# Designing a helical minibinder against isochorismatase EntB

EntB is a bacterial isochorismatase that helps make the siderophore enterobactin. The site studied here spanned two short helical stretches and their neighbouring loops, with acidic side chains surrounding a small nonpolar patch.

Target sequence: MSKNNLHKIKKEECALIIIDMQNDFIREGAPIECPGGRDIIPNIQKAKRWAKENDIPVFYTQEMHRFQKVDYGLELERDEPQHCLEGTEGVEIIEELKPEDDDYVIIKRRYSGYYLTDLEVLMRSFNKKALILTGAATNVCVYATALDAVQRDVKSVVLSDGVAGTSIELHEAFLKNIDYVIGDVVTVDELIKELN

Starting binder, an 80-residue design with two helices: SELEEQLREVRQLRYQVEEDSSELQKQLRAFRRNNPNPPNFEEVVAEYKSKLREAFAQYMAYRRQELELERELEEERRRQ

Computed backbone of the complex, before any changes:
């Protein structure tokens, strides 16, 4: 079976993005806990180590709402509690994936890593044409970021074992949708093997 | 073939975990909606969340096995 288009992507064109791996989404018992959020951590760590070894820049998104609470979105109208509030433990990126000094942290107020952020500036400044996506959630922030990337002619590579959905059903459905026309869906091991 | 049978079996296990997880999520949503303040609300929610975590771990294990079997089957077919 033809699997993917990784052969058309060079390592020097890539950036790795770690999306919303924050206490409010990942901690056991967190208010917006992603069911598989902890299970993907080792695979994200593997992808990050590989990226560092290959001089691939590492970006993080951190969903953060101001302490004045004036910039929450419509999700609060859909039974989601307030989350990722500036100054709380919940907004912090998990210790297992703590950003390093040479990593770039992108604050966002909505779902897509591109929406009203400087991600586009970073990608252009680093002259990157492909984005390797990890984190949470497959069917929300990861999907939205991948869609925004492809609309900018930035190739998307989503790590199927490095992302977690809000449910298994949605995780599977959105990985299929991404694979259809948005980007490539591969495992961490497939990424490492095929780009090396 | 034996690889095709093994792949079918692993896929069925994955589908079952998906269905079970979907049912658990429906039950949790219904519980929260219908029981805003029961005596053991936090304990019941934690139990559902624990089961959902286990389901996702199972799903990932089956998905990994499935992908490996698909790779092995592809290699077998190329050797023909």
């Amino acid at each position: 079976m033809s699997k993917n288009n990784l052969h058309k992507i060079k390592k020097e064109e890539c950036a790795l993005i770690i999306i919303d791996m924050q206490n409010d989404f990942i901690r056991e018992g967190a208010p917006i806990e992603c069911p598989g959020g902890r299970d993907i951590i080792p695979n994200i760590q593997k992808a990050k180590r590989w990226a560092k070894e290959n001089d691939i820049p590492v970006f993080y998104t951190q969903e953060m709402h101001r302490f004045q609470k004036v910039d929450y979105g419509l999700e609060l109208e859909r039974d989601e509690p307030q989350h990722c509030l500036e100054g709380t433990e919940g907004v912090e990126i998990i210790e297992e994936l703590k950003p390093e000094d040479d990593d770039y942290v992108i604050i966002k107020r909505r779902y897509s890593g591109y929406y009203l952020t400087d991600l586009e500036v970073l990608m252009r400044s680093f002259n990157k044409k492909a984005l390797i996506l990890t984190g949470a959630a497959t069917n929300v922030c990861v999907y939205a970021t991948a869609l925004d990337a492809v609309q900018r002619d930035v190739k998307s590579v989503v790590l199927s074992d490095g992302v977690a959905g809000t449910s298994i059903e949605l995780h599977e459905a959105f990985l299929k949708n991404i694979d259809y026309v948005i980007g490539d869906v591969v495992t961490v091991d497939e990424l490492i093997k095929e780009l090396n | 073939s034996e690889l095709e049978e093994q792949l079918r079996e692993v896929r069925q296990l994955r589908y079952q975990v998906e269905e079970d997880s979907s049912e658990l999520q429906k039950q949790l949503r219904a519980f929260r909606r219908n029981n805003p303040n029961p005596p053991n609300f936090e304990e019941v929610v934690a139990e559902y969340k624990s089961k959902l975590r286990e389901a996702f771990a199972q799903y990932m294990a089956y998905r990994r096995q499935e992908l490996e079997l698909e790779r092995e089957l592809e290699e077998e077919r190329r050797r023909q």

The target's Pro35, Gly36, Ala164 and Ile168 lined the patch, with Glu28, Glu33, Asp39, Glu169 and Glu172 around it. All structures and binding outcomes below were computed, and none was measured. Each round changed binder residues in the best design so far and was compared with that design.

## Round 1

Arg53 to Lys and Tyr59 to Met both fell in helix 2. Arg53 had formed salt bridges with the target's Glu28 and Glu33, while Tyr59 had packed against target Ile168, His171 and Glu172, hydrogen-bonding to the last.

Following these changes, the complex showed greatly impaired predicted binding. The model could not place the binder reliably. Lysine's shorter reach or the missing tyrosine ring and hydroxyl could have been responsible.

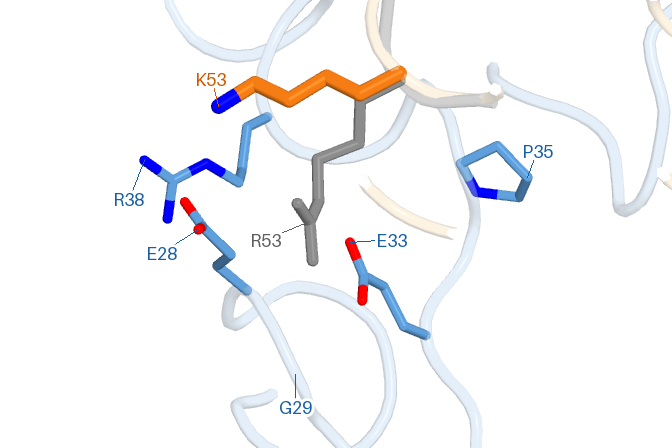
Arg53 to Lys, overlaid on the earlier pose near target Glu28 and Glu33, with the old side chain gray, the new one orange and target residues blue. Each close-up shows one of several predicted models, with close polar atoms joined by dashes; a bond that most other predictions lack is treated as absent in the text.

## Round 2

Leu52 to Val and Leu67 to Val shortened helix 2 residues that had grazed the target's Pro35 and Thr187, respectively.

The variant was predicted to bind about as tightly as the starting design, which was retained. Both valines packed against those same partners, but binder Gln25 lost its hydrogen bond to the target, perhaps offsetting any gain.

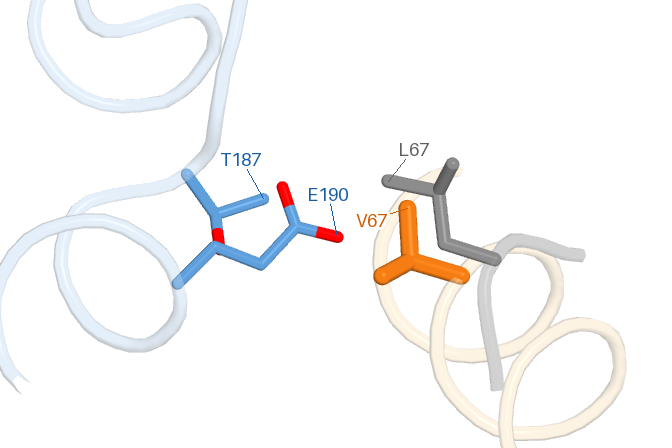
Leu67 to Val beside target Thr187 and Glu190.

## Round 3

Gln25 to Glu, in helix 1, came with Arg53 to Lys and Arg63 to Leu. Gln25 had hydrogen-bonded to the target's Thr166 backbone, Arg53 had paired with target Glu28 and Glu33, and Arg63 with target Glu172.

Together they sharply weakened predicted binding, leaving no dependable pose. Adding a negative charge and removing a positive one probably suited this acidic surface poorly, though Lys53 was also a suspect.

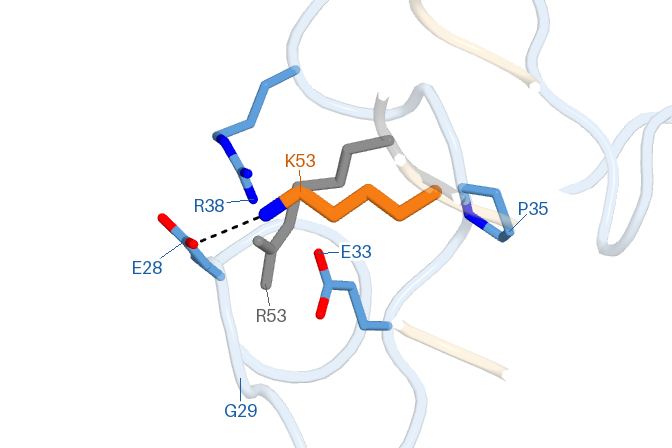
Arg53 to Lys near target Glu28, Glu33 and Arg38.

## Round 4

Gln25 to Tyr and Arg53 to Lys again altered the contacts with the target's Thr166 backbone and its Glu28 and Glu33.

Modelled binding was greatly diminished, and the binder's placement was uncertain. Lys53 was common to all the variants with this problem so far, suggesting that charge alone could not replace arginine's broad guanidinium group. It was never tested alone, however.

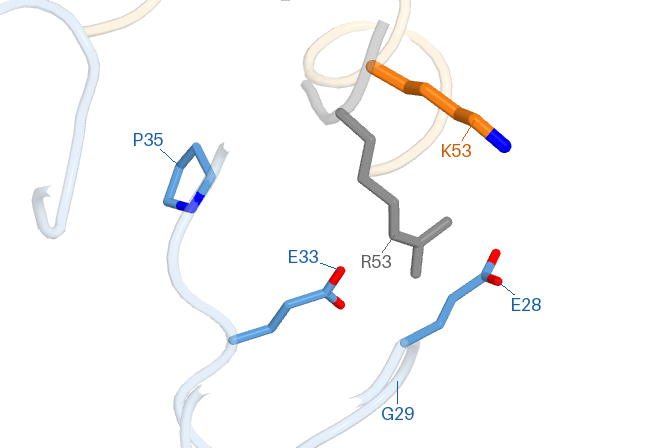
Arg53 to Lys with target Glu28, Glu33 and Pro35.

## Round 5

This round combined Val10 to Thr, Phe56 to Trp and Ala57 to Arg. Phe56 had sat on the target's Pro35, Gly36, Ala164 and Ile168. Ala57 had brushed target Asp39, and Val10 had no lasting contact.

Following these changes, predicted binding improved, and all three were carried forward. Trp56 kept the old contacts and added target Asp39, Gly165, Ser167 and His171, while binder Tyr59 gained a hydrogen bond to that histidine. The larger indole ring probably covered the patch better, since Thr10 and Arg57 made no notable contacts.

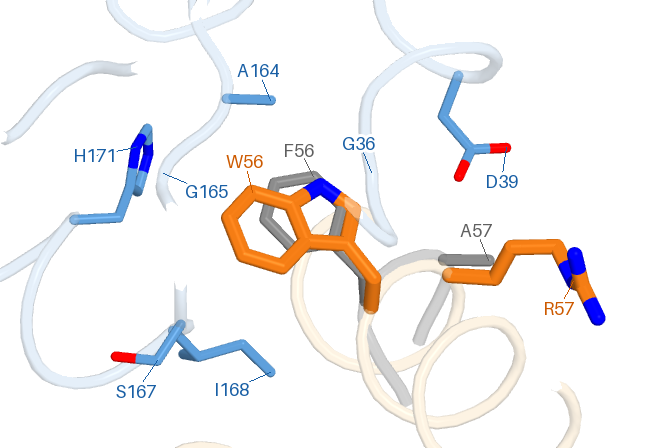
Phe56 to Trp and Ala57 to Arg around target Gly36, Asp39, Ala164 and His171.

## Round 6

Ser21 to Tyr enlarged a helix 1 residue that had just reached the target's Ile168. Trp56 to Leu replaced the ring covering the patch.

The variant was expected to bind far less tightly than the best design so far. Tyr21 packed on target Pro35, Ser167 and Ile168, but Leu56 held only Pro35 and Gly36. The binder shifted, and its Arg53 lost the salt bridge to target Glu33. Leucine may have underfilled the patch, or tyrosine may have crowded it.

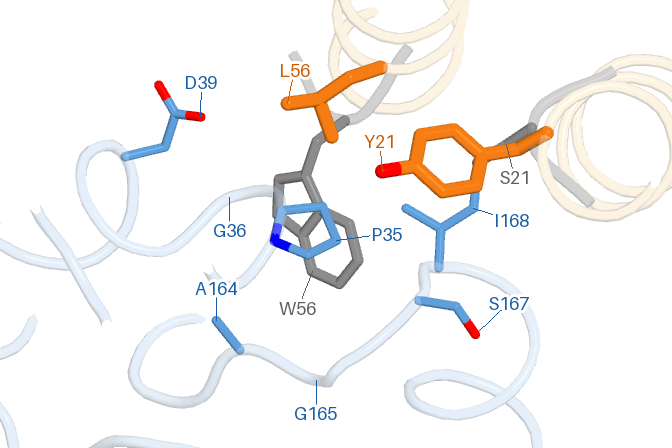
Trp56 to Leu and Ser21 to Tyr near target Pro35, Gly36 and Ile168.

## Round 7

Tyr48 to Phe and Met60 to Phe both lay in helix 2. Tyr48 had no consistent partner, and Met60 had rested on the target's Asp39.

The pair strengthened predicted binding and was kept. Phe60 packed on target Asp39 and Ile40, and binder Arg53 now also touched target Pro35. With Phe48 still out of contact, a rigid ring fitting against the target helix at position 60 was the likelier explanation.

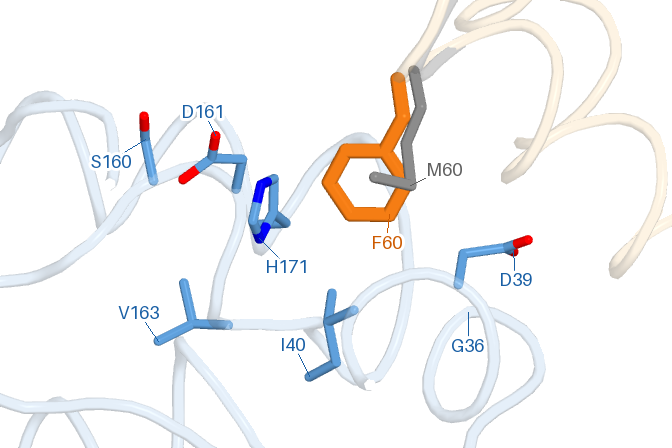
Met60 to Phe beside target Asp39, Ile40 and Asp161.

## Round 8

Lys49 to Met and Leu67 to Ala changed helix 2 residues that had only skimmed the target's Glu33 and Thr187, respectively.

Modelled binding was enhanced, making this the best design so far. Met49 packed against target Glu33 and Pro35, whereas Ala67 lost contact. A flexible, nonpolar chain plausibly suited the proline ring better than lysine had, although neither change was isolated.

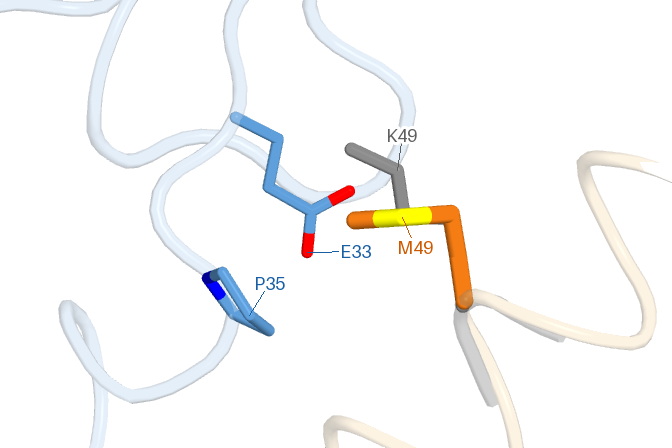
Lys49 to Met next to target Glu33 and Pro35.

## Round 9

Ser21 to Gln accompanied Arg53 to Gln. Ser21 had packed on the target's Ile168, and Arg53 had leaned on target Pro35 while pairing with Glu28 and Glu33.

Following these changes, the complex showed impaired predicted binding. Gln21 hydrogen-bonded to the target's Ile168 backbone and Gln53 to its Arg38. These neutral bonds apparently did not make up for the lost salt bridges.

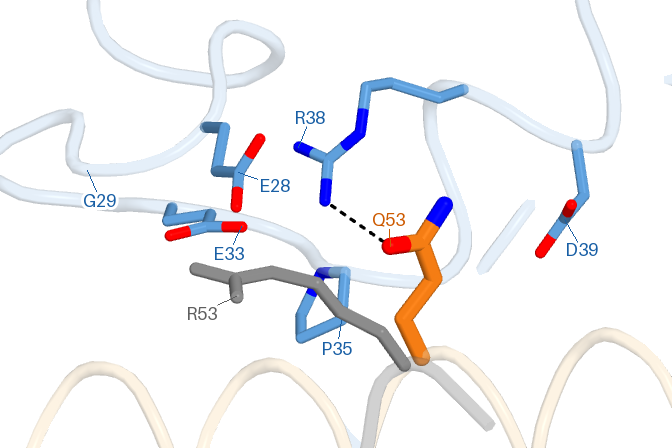
Arg53 to Gln among target Glu28, Glu33, Pro35 and Arg38.

## Round 10

Glu18 to Val came with Ser50 to Ala. Glu18, in helix 1, had packed on the target's Ile168 and similarly charged Glu172. Ser50 had no regular contact.

The variant was predicted to bind about as tightly as the round 8 design, which stayed. Val18 packed on target Ile168 and Glu169. Binder Arg14 gained a salt bridge to target Glu172, but Tyr59 lost its hydrogen bond to target His171, so the effects may have cancelled.

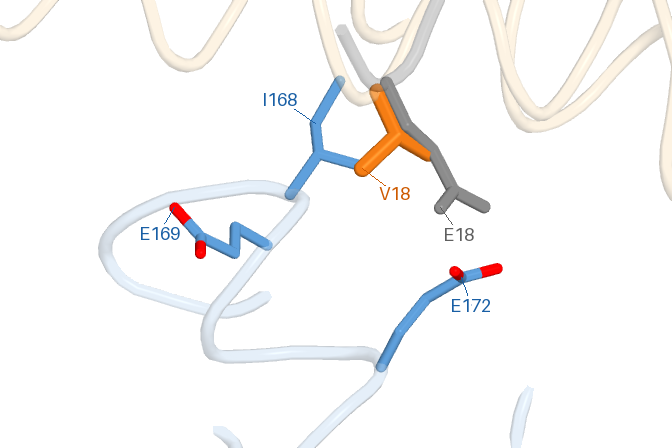
Glu18 to Val facing target Ile168, Glu169 and Glu172.

## Round 11

Ser22 to Ala and Gln25 to Asp changed helix 1 residues that had hydrogen-bonded to the target's Glu169 and Thr166 backbone, respectively.

They left predicted binding essentially as it was and were not kept. Both bonds disappeared and the new side chains made only glancing contact, suggesting that these edge interactions contributed little.

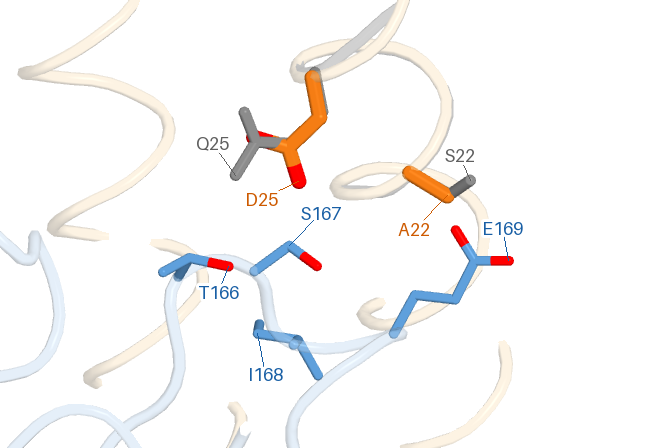
Gln25 to Asp and Ser22 to Ala along target Thr166 through Glu169.

## Round 12

Trp56 to Met was paired with Arg57 to Tyr. Trp56 had spanned the patch, while Arg57 had merely grazed the target's Asp39.

Computed binding was greatly diminished. Tyr57 remained marginal, and Met56 lost target Ala164, Gly165 and His171. Binder Met49 and Arg53 also came off target Pro35, hinting that the indole helped seat its neighbours.

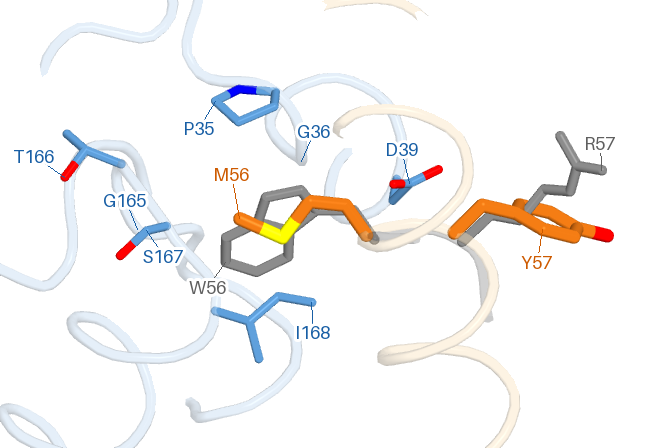
Trp56 to Met and Arg57 to Tyr near target Pro35, Asp39 and Ile168.

## Round 13

Arg14 to Lys altered a helix 1 residue in faint contact with the target's Glu172, and Trp56 to Thr shrank the side chain on the patch.

Following these changes, predicted binding was severely impaired. Lys14 formed a salt bridge with target Glu172, but Thr56 reached only target Pro35 and Gly36. The new ion pair seemingly could not compensate for so much lost packing.

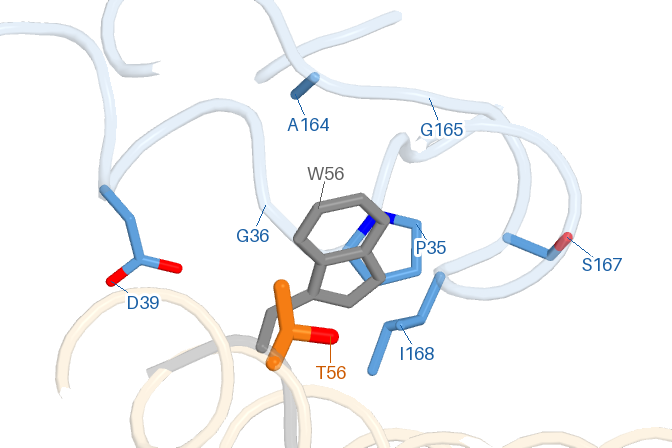
Trp56 to Thr with target Pro35, Gly36, Ala164 and Ile168.

## Round 14

Ser22 to Ala returned, this time with Glu70 to Arg. Ser22 had hydrogen-bonded to the target's Glu169, and Glu70 had no steady partner.

The variant was expected to bind about as tightly as the best design so far and did not replace it. Ala22 only brushed target Glu169 and Arg70 found no partner, again suggesting that the serine's bond was dispensable.

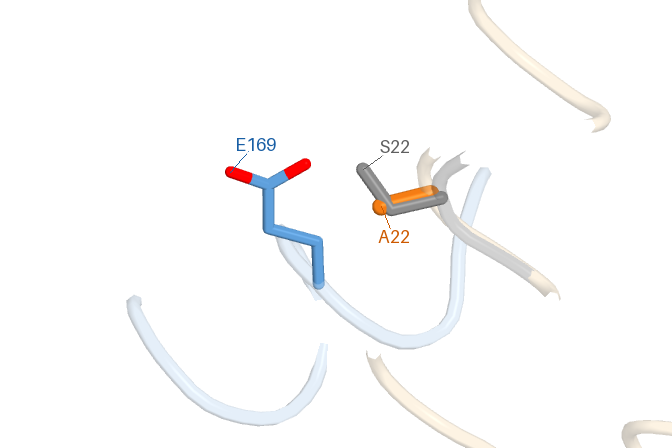
Ser22 to Ala opposite target Glu169.

## Round 15

Ala55 to Ser and Ala67 to Phe both lay in helix 2. Ala55 had lightly touched the target's Ile168, and Ala67 had been clear of the target.

The pair left modelled binding about the same and was not adopted. Ser55 stayed marginal, while Phe67 packed on target Thr187. That contact appeared to matter little, which pointed to Met49 as the more useful change in round 8.

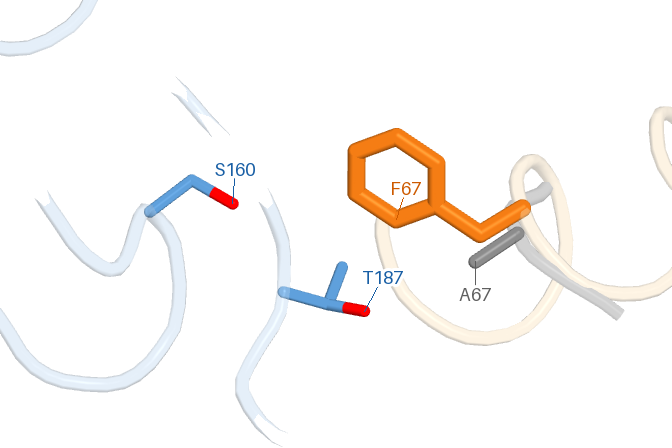
Ala67 to Phe near target Ser160 and Thr187.

## Round 16

Met49 to Leu came with Arg53 to Tyr. Both old residues had packed on the target's Pro35, and Arg53 had supplied the salt bridges to its Glu28 and Glu33.

Predicted binding was diminished. Leu49 left target Pro35, and Tyr53 packed on target Pro35 and Arg38 without any salt bridge. As in round 9, a neutral side chain seemed a poor match for the acidic loop, though the shorter Leu49 may have shared the blame.

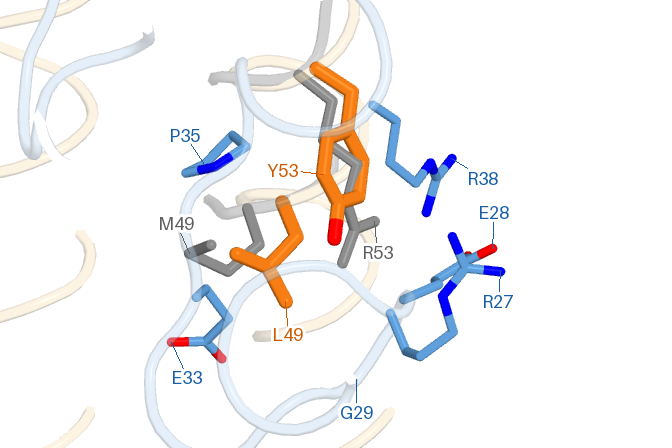
Arg53 to Tyr and Met49 to Leu beside target Glu28, Glu33, Pro35 and Arg38.

## Round 17

Met49 to Tyr and Trp56 to Met replaced residues that had both rested on the target's Pro35, with Trp56 extending across to its His171.

Following these changes, the complex showed greatly impaired predicted binding. Tyr49 packed only on target Glu33, and Met56 again missed target Ala164, Gly165 and His171. The resemblance to round 12 implicated the loss of tryptophan.

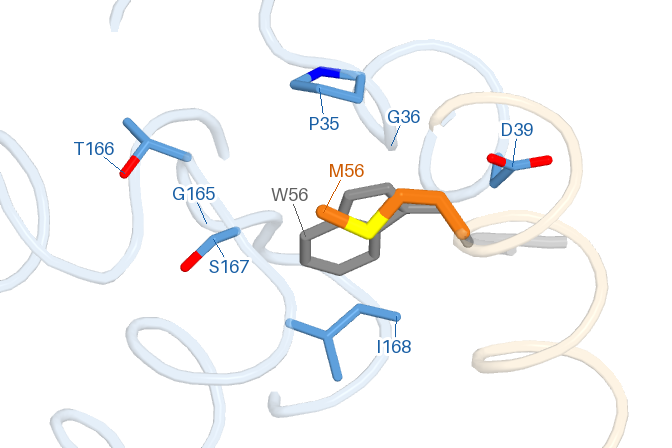
Trp56 to Met between target Pro35 and Ile168.

## Round 18

Glu18 to Asp accompanied Tyr59 to Glu. Both old residues had packed on the target's Ile168 and Glu172, and Tyr59 had hydrogen-bonded to its His171 and Glu172.

The variant was predicted to bind far less tightly than the best design so far, and no trustworthy pose emerged. Since position 18 had tolerated valine, the likelier cause was trading the tyrosine ring for a carboxylate beside target Glu172.

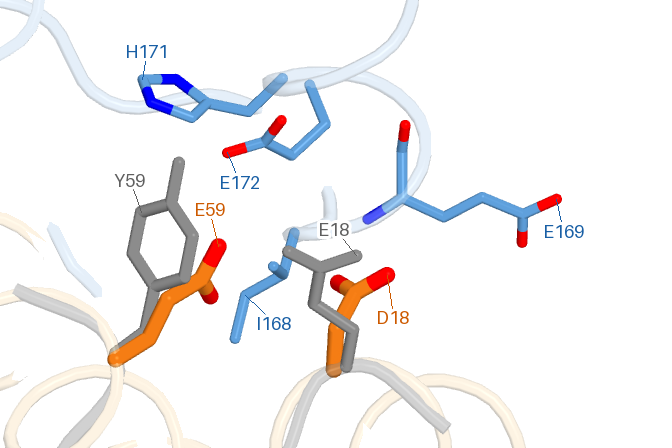
Tyr59 to Glu and Glu18 to Asp, overlaid on the earlier pose near target Ile168, His171 and Glu172.

## The final design

The round 8 design was the best overall, with a confidently modelled interface and far better predicted binding than the start. It carried Val10 to Thr, Tyr48 to Phe, Lys49 to Met, Phe56 to Trp, Ala57 to Arg, Met60 to Phe and Leu67 to Ala.

Final sequence: SELEEQLRETRQLRYQVEEDSSELQKQLRAFRRNNPNPPNFEEVVAEFMSKLREAWRQYFAYRRQEAELERELEEERRRQ

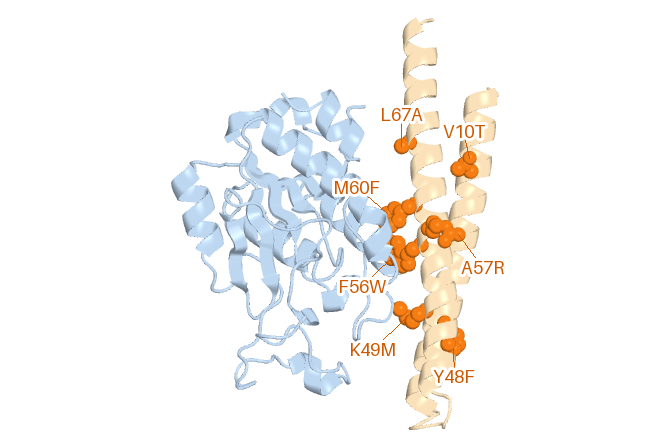
The final complex, with the target pale blue, the binder pale orange and side chains that differ from the start as orange spheres.

## What the predictions favored

Helix 2 carried most of the interface, though the role of each position was inferred from combined changes. The predictions favored a large aromatic, tryptophan, at binder position 56, reaching from the target's Pro35 to its His171. Flanking it, they favored a flexible nonpolar Met49 on target Pro35 and an aromatic Phe60 on target Asp39 and Ile40.

At the acidic rim, they favored Arg53 against target Glu28 and Glu33, and Tyr59, with its ring and hydroxyl, against target His171 and Glu172. Binder Arg63 also paired with that glutamate, but the evidence for needing it was thinner. Binder positions 18, 22, 25 and 67 tolerated some variation.

The changes to avoid, on these predictions, were smaller nonaromatic side chains at position 56 and replacements of Arg53 or Tyr59, even a lysine at 53 that preserved the charge.